# Nanobody variants against leucyl/phenylalanyl-tRNA--protein transferase

The target is leucyl/phenylalanyl-tRNA--protein transferase from Endozoicomonas.

Target sequence: MLLNTIHLIVFKVQNFQSLCNIKLSMDIFLHQLNPVKADFPPVSEALEQPNGLLAFAGTLNTPTLLTAYQQGIFPWFNEGEPILWWSPDPRMIIRPESLHISRSMKKELRRHNYQITIDQNFSGVMHQCRVLREHAEGTWITNQMEAAYNQLHREGYAHSVEITDDGELVGGIYGLAMDRMFFGESMFSKKTNASKLAIIYLCRFLAEQGIKILDCQVPNPHLESLGAIRIPRHLFMKYLKRYCRSTESVANWN

Starting nanobody, numbered sequentially along the chain: QVQLVESGGGLVQPGGSLRLSCAASGFPFRYYGMNWVRQPPGKGLEWVSGISVFRGSAVYADSVEGRFTIIRDNDKKMVYLQMTSLKTEDTAVYYCAKDYFGYVIKDPEDLAHEGQGTQVTVSS

The predicted pose of the binder on its target:
Amino acid sequence: MLLNTIHLIVFKVQNFQSLCNIKLSMDIFLHQLNPVKADFPPVSEALEQPNGLLAFAGTLNTPTLLTAYQQGIFPWFNEGEPILWWSPDPRMIIRPESLHISRSMKKELRRHNYQITIDQNFSGVMHQCRVLREHAEGTWITNQMEAAYNQLHREGYAHSVEITDDGELVGGIYGLAMDRMFFGESMFSKKTNASKLAIIYLCRFLAEQGIKILDCQVPNPHLESLGAIRIPRHLFMKYLKRYCRSTESVANWN
Amino acid sequence: QVQLVESGGGLVQPGGSLRLSCAASGFPFRYYGMNWVRQPPGKGLEWVSGISVFRGSAVYADSVEGRFTIIRDNDKKMVYLQMTSLKTEDTAVYYCAKDYFGYVIKDPEDLAHEGQGTQVTVSS
């Protein structure tokens, strides 16, 4: 019932353990972020169980979030938990230039007569990802996360692709862009193939704009069917050093 | 309602020039790749040229490369095809076509044209 009724596709779909699992033993040592500066430990210090848990606390302000993403780190936590910071191993990526779309898939996608825009309804896309996720897996897109990422969008760091059908928002994807990297956060689909069209369109846009890596964060079989690949975290960190030297995206999102 | 309206065709001598225009409405134009396709007399559609969404990368069929230039204007929602050194083989009805993959597609079966087209006749 759960997966067949709701076409929720999020980059963070692997089992991240809840905060209660982190409280299982006093032997677990977890770095607490400095409230004033983003003092993330090396990603090699992330736990294996739960996979990728690295630190807690800190803030979701723009400087902290940009620092985290540049270091291969992202926030993920449920309502009522402290902020949790993750860098899982392996990491999943898409190379936008390598995305292959069969002729039959292109024809299928065209039949829907969906319309596409960029950055016309970021808050709507993010809100839909939150609402649909609540029905499936609980609420890791919290009010705090929504507020923080809408602020990133107002500041020009977070972006969305919207899929509409007769004026109704039926799918979309959002994430952060810095330098030659795009960090995918979540996507949703309310009608057949809407999120698939969103990620395909995003990848073509990213490739044309010189973005080299779409970070999918965690392994996901659905994304693998679209051409995503698993890589060791240390290789992902090498890509960050090469492609994410600036917080300013190379893409023109206007 | 989606509309693509082609204009600027006409009769021209070999070696002459024409500029075709395509006016777009009813869809968010700037987010779509735009193409020109043509239908020569008694033949099927053939792809002529395409221009990408954002960086303005243009691609041409071998038969027109060096002679034709595709241009888009997102503010005016227009696509142009500047044709020079025209040959009798260029005689066709020309259509513009959109694609929401943001990608230039060389196979005319993958493109939908929606306008009436504009006739180009190259004859001495």

All structures and binding effects here are computed, not measured.

## 1. Y32F

Predicted affinity decreases with Y32F, which removes a hydroxyl from the binder and keeps the ring. Neither this mutant nor the start can be placed reliably on the target, so contacts cannot explain the loss. The start remains the running best.

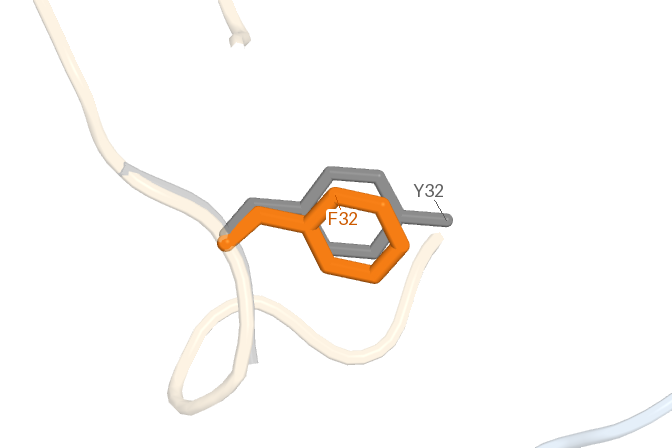
Y32F, with the old binder overlaid on the new pose, the old side chain gray and the new one orange; target residues, blue in close-ups, are too distant to appear. In every panel, a dashed line is a polar contact in that particular model; the text counts only contacts that most of the models share.

## 2. Y31S

Y31S leaves computed binding about level and is not kept. The mutant does take a defined pose, with serine against target Q115 and I116 and hydrogen-bonded to the I116 backbone. The start offers no dependable contacts for comparison.

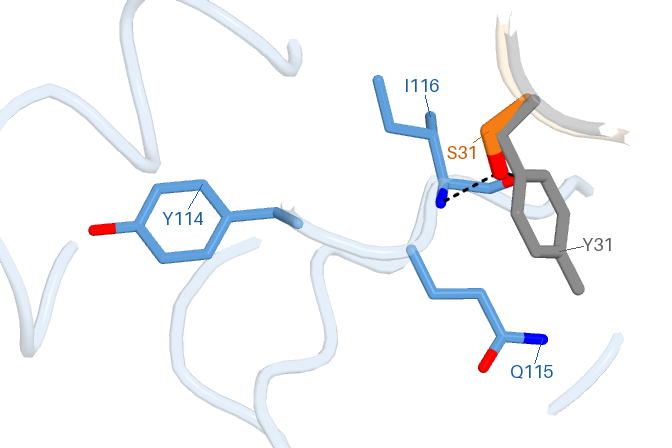
Y31S beside target Y114, Q115 and I116, with the old binder overlaid on the new pose.

## 3. F54I

F54I is predicted to boost binding greatly and becomes the running best. The previously uncertain pose is now defined, with isoleucine against target F205 and N254. A branched hydrocarbon suits the F205 ring, though this does not explain why phenylalanine fares worse in the starting sequence.

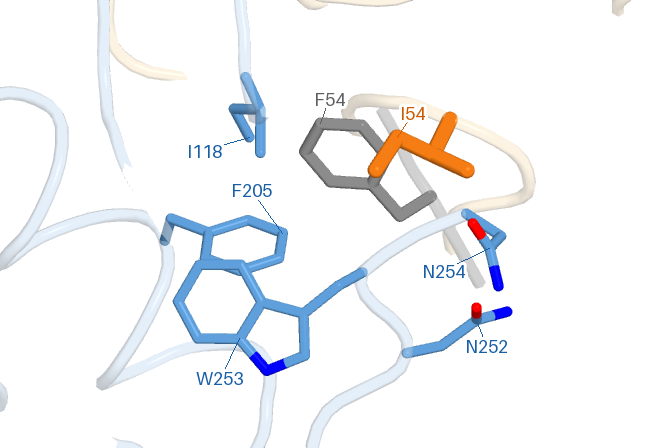
F54I near target I118, F205 and N254, with the old binder overlaid on the new pose.

## 4. V53P+I105G

Computed binding goes up with V53P+I105G, and both swaps join F54I in the running best. Binder V53 rested on target F205, whereas proline only grazes Y201. Position 105 has no lasting target contact before or after.

Binder Y103 gains packing on target R204 and F205. Meanwhile, binder Y31 loses a hydrogen bond to the target's I118 backbone, and binder F101 loses contacts with I200 and R204. Proline restricts a backbone and glycine loosens it, so the loops may settle differently, but neither swap can be credited alone.

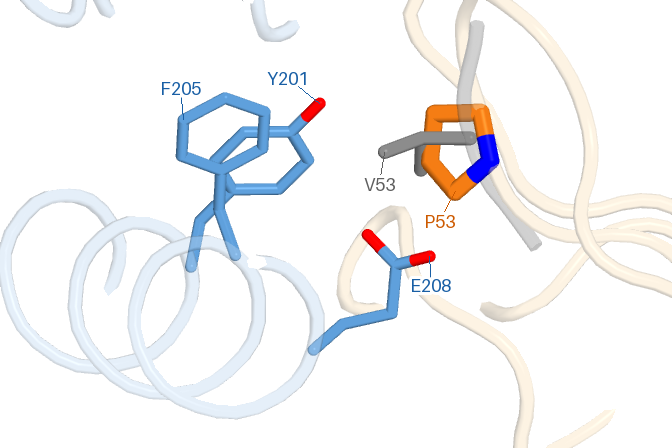
V53P with target Y201, F205 and E208.

## 5. P28L+Y103D

P28L+Y103D underperforms the running best by a wide margin in silico. Binder P28 touched target Q115 and T117, and leucine keeps only T117. Binder Y103 lay against target Y201, R204, F205 and E208, hydrogen-bonding to the last. In a shifted pose, aspartate instead forms salt bridges with target K106 and R204. The new charge pairs apparently cannot replace the lost contacts, although either swap could be responsible.

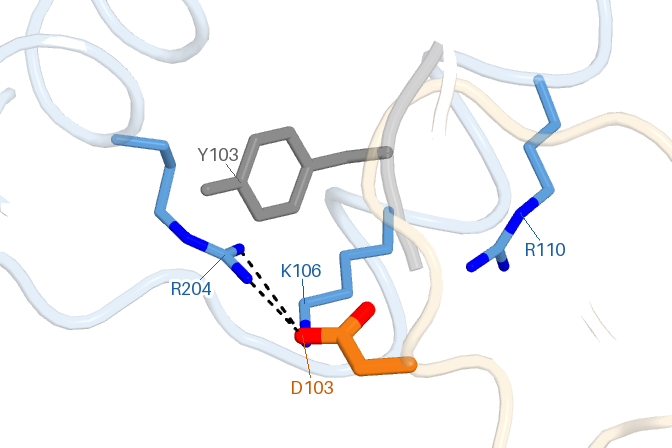
Y103D with target K106, R110 and R204, the old binder overlaid on the new pose.

## 6. Y31I

Y31I is computed to be strongly unfavorable. The binder's tyrosine covered target T117, I118 and Q120 and hydrogen-bonded to Q120. Isoleucine keeps the backbone hydrogen bond to target Y201 and sits against I116, T117, I118 and Y201, but misses Q120. In this pose, the site seems to reward tyrosine's reach and polar tip.

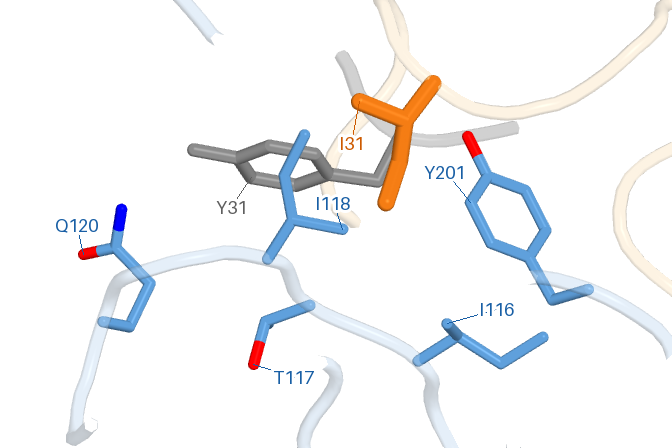
Y31I among target I116, T117, I118, Q120 and Y201.

## 7. D110Y

With D110Y, predicted affinity decreases sharply. Binder D110 formed salt bridges with K106 and R110 on a target helix, which a neutral tyrosine cannot do. The binder adopts a different pose, with Y110 hydrogen-bonding to target S195 and the K196 backbone and leaning on H222. The acid probably helps anchor the earlier orientation.

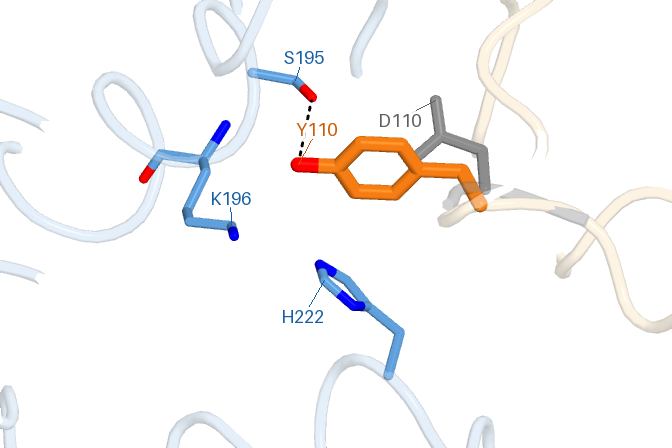
D110Y with target S195, K196 and H222, the old binder overlaid on the new pose.

## 8. Y31V+Y32L

Y31V+Y32L is predicted to diminish binding greatly. The two binder tyrosines lay along the target from I116 to Q120, with Y32 touching I116 and hydrogen-bonding to its backbone. With smaller, nonpolar replacements, no reliable pose emerges. Losing both rings and hydroxyls plausibly loosens the hold on this strand, but the effects are not separated.

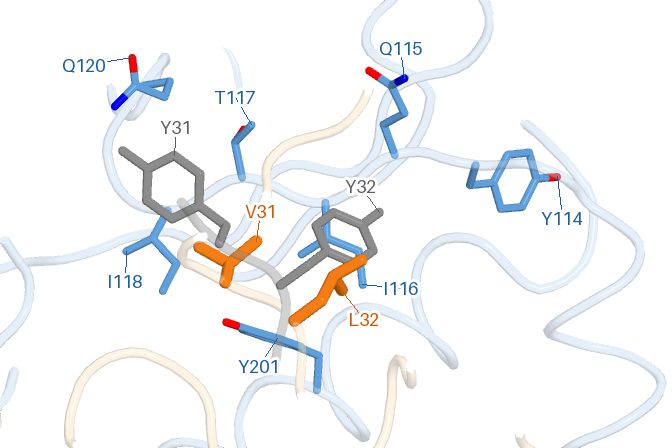
Y31V+Y32L with target Y114 through I118, Q120 and Y201.

## 9. R55S

Predicted affinity is essentially unchanged by R55S, so the running best keeps its arginine. Packing against target N252 gives way to a hydrogen bond from serine to target E208. The two contacts may be of similar value, or both may matter little.

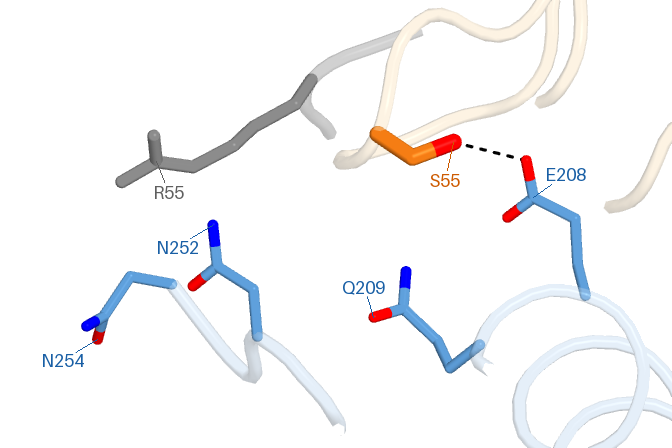
R55S near target E208, Q209, N252 and N254.

## 10. Y31Q+Y103L

Computed binding goes down steeply with Y31Q+Y103L. Glutamine retains target T117, I118 and the backbone bond to Y201, but loses Q120 despite being polar. Leucine keeps target Y201 and R204 while losing F205 and E208. Binder S52 and S57 also lose their hydrogen bonds to E208. The cost may come from either site or both.

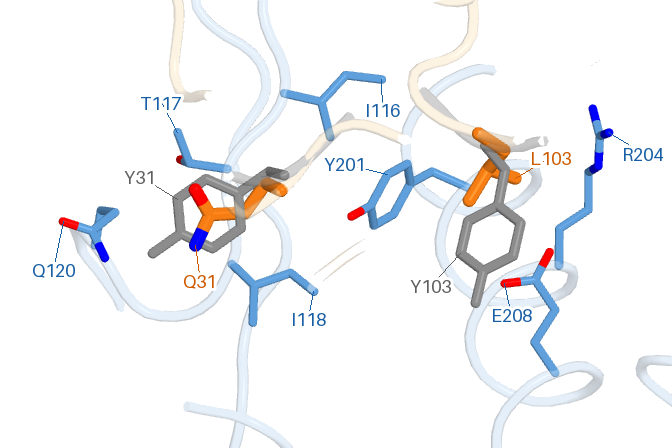
Y31Q+Y103L with target residues including T117, I118, Q120, Y201, R204 and E208.

## 11. Y32Q+Y103F

Y32Q+Y103F roughly matches the running best in silico and is not carried forward. Glutamine only brushes target I116, and phenylalanine leaves the helix around target F205 for a glancing contact with R110. As the pose shifts, binder D99 gains a salt bridge to target R110, while binder Y100 meets L109 and hydrogen-bonds to the H112 backbone. These gains may offset the losses, so the tie does not show that the tyrosines are idle.

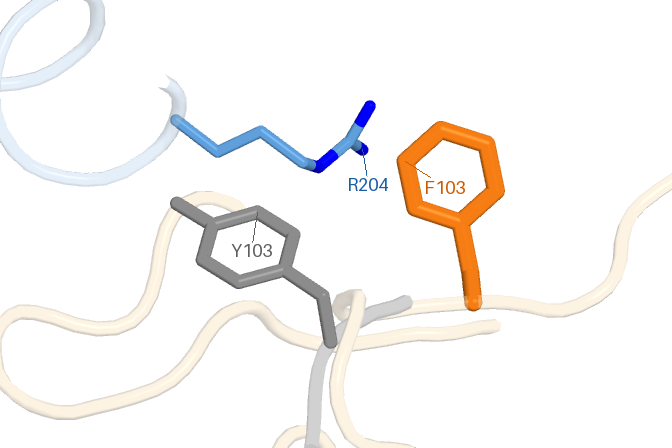
Y103F with target R204, the old binder overlaid on the new pose.

## 12. Y32T+F101I

The pair Y32T+F101I is computed to be highly unfavorable. Binder Y32 held target I116, and binder F101 nestled against target K106, L109 and L197. The pose shifts, and neither replacement maintains a target contact. These shorter, branched side chains may lack the necessary reach, though their separate costs are unknown.

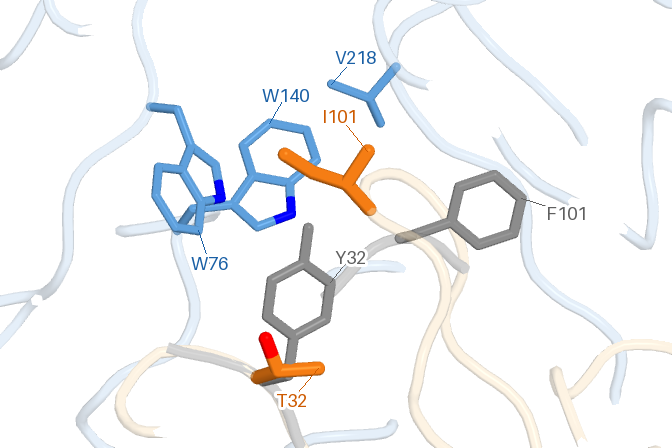
Y32T+F101I with target W76, W140 and V218, the old binder overlaid on the new pose.

## 13. I54L

I54L makes little difference to computed binding, and isoleucine stays. Leucine preserves the contact with target F205 and adds N254, but binder R30 loses its hydrogen bond to the N254 backbone. The exchange between these similar hydrophobic residues looks about even.

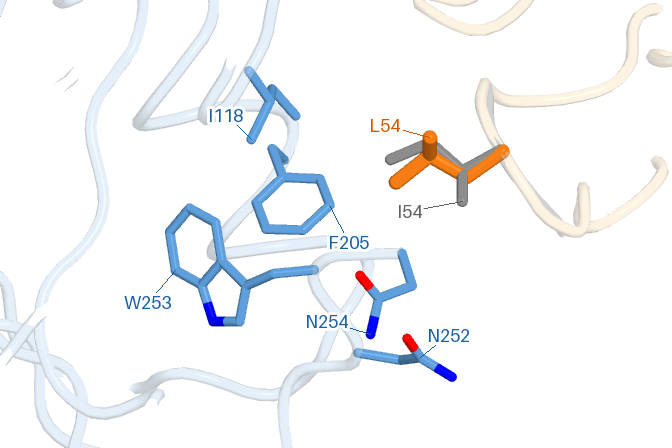
I54L with target I118, F205, N252, W253 and N254.

## 14. G102R

A large decrease in predicted affinity follows G102R. The binder's glycine made only slight contact with target I116 and Y201. In a different pose, arginine forms a salt bridge with target E185 and contacts P75, W76, S186 and M187. A long side chain probably does not fit the original site, and plentiful contacts elsewhere need not mean a better design.

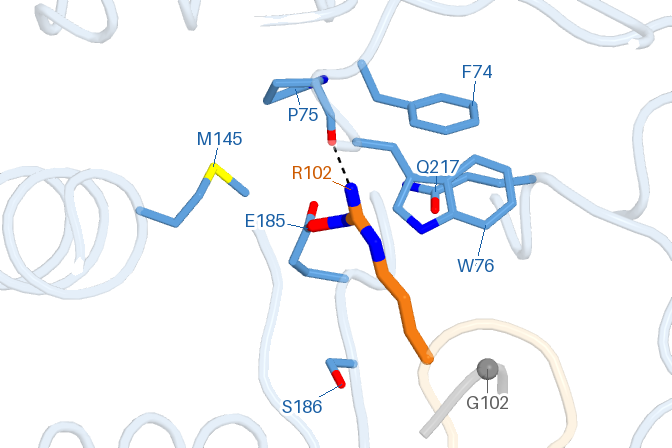
G102R near target P75, W76, E185 and S186, the old binder overlaid on the new pose.

## 15. P28L

On its own, P28L markedly underperforms in silico. Proline's packing on target Q115 and T117 becomes faint contact with those residues and I116. Nearby, binder Y31 and Y32 lose their packing on target Q120 and I116, respectively. Proline's rigid ring may hold this loop in register with the target strand. Since this swap suffices for a large loss, mutant 5 says little about Y103D alone.

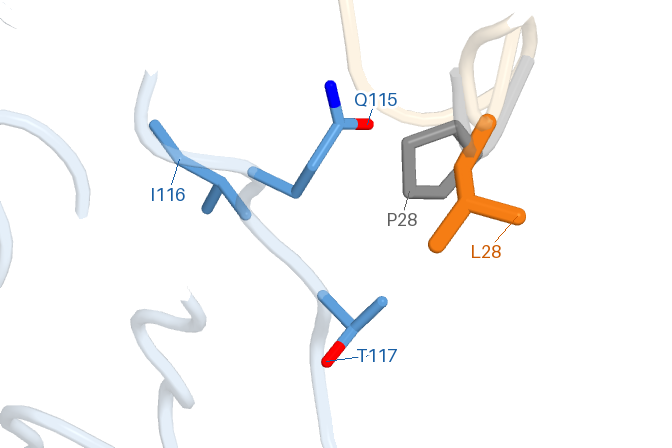
P28L against target Q115, I116 and T117.

## 16. G102W

G102W sends computed binding far down. Glycine sat close to target I116 and Y201, whereas the tryptophan mutant has no trustworthy pose. Both a charged and an aromatic replacement fare poorly, suggesting that space is tight or that the loop needs glycine's backbone freedom.

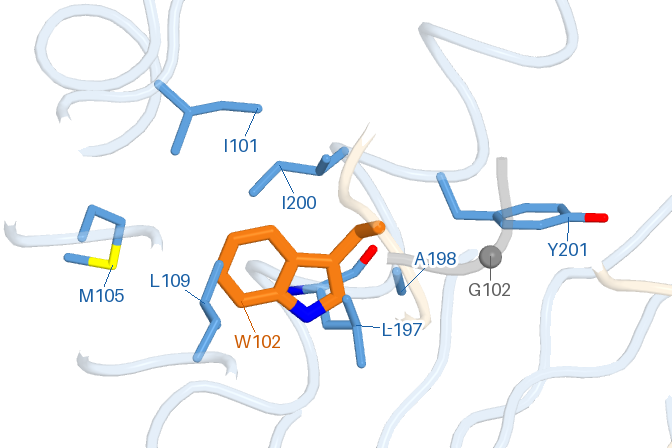
G102W overlaid on the earlier design's pose, near target M105, L109, L197, I200 and Y201.

## 17. I54F

Predicted affinity increases with I54F, making this mutant the running best. Isoleucine touched only target F205, while the broader ring spans I118, F205 and N254. Binder R55 also trades packing on target N252 for E208.

This swap reverses mutant 3, but V53P+I105G is now present. Those swaps may position the loops so that the ring fits. A side chain's ranking can thus depend on the sequence around it.

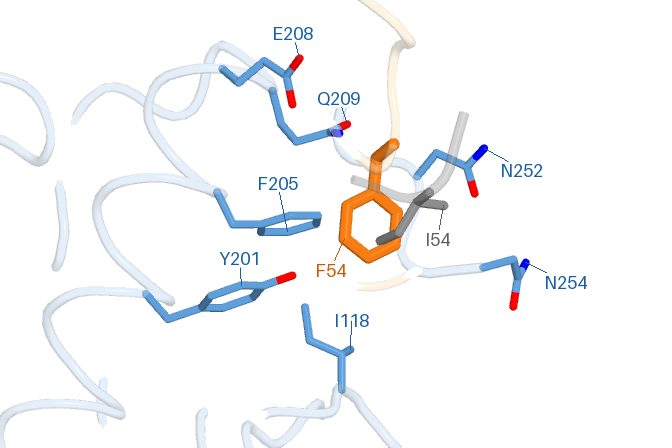
I54F with target residues including I118, F205, E208 and N254.

## The best design and what the target wants

Mutant 17 is the best overall. It differs from the start only by V53P+I105G, yet far outperforms it in silico and has a confidently modelled interface.

Final sequence: QVQLVESGGGLVQPGGSLRLSCAASGFPFRYYGMNWVRQPPGKGLEWVSGISPFRGSAVYADSVEGRFTIIRDNDKKMVYLQMTSLKTEDTAVYYCAKDYFGYVGKDPEDLAHEGQGTQVTVSS

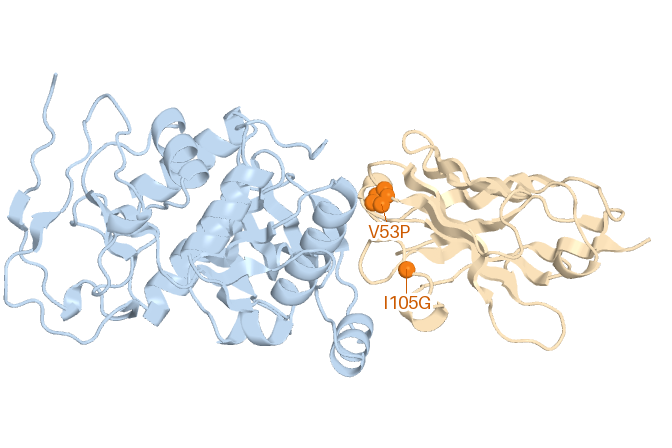
The final complex, with the target pale blue, the binder pale orange and side chains that differ from the start as orange spheres.

Along the target stretch from Q115 to Q120, the predictions favor a binder with rigid P28 and with tyrosines at 31 and 32 that both pack and hydrogen-bond. On the target helix from Y201 to Q209, they favor the binder's aromatic Y103 and, given P53 and G105, F54. Polar contacts support these rings: binder S52 and S57 hydrogen-bond to target E208, and binder D99 pairs with target R204. Binder F101 supplies a hydrophobic ring for target K106, L109 and L197, while acidic D110 complements target K106 and R110.

The predictions disfavor bulk at binder position 102, tyrosine in place of the acid at 110, leucine at 28 and a shorter nonpolar residue at 31. R55S and the pair Y32Q+Y103F are tolerated where tested, but bring no predicted gain.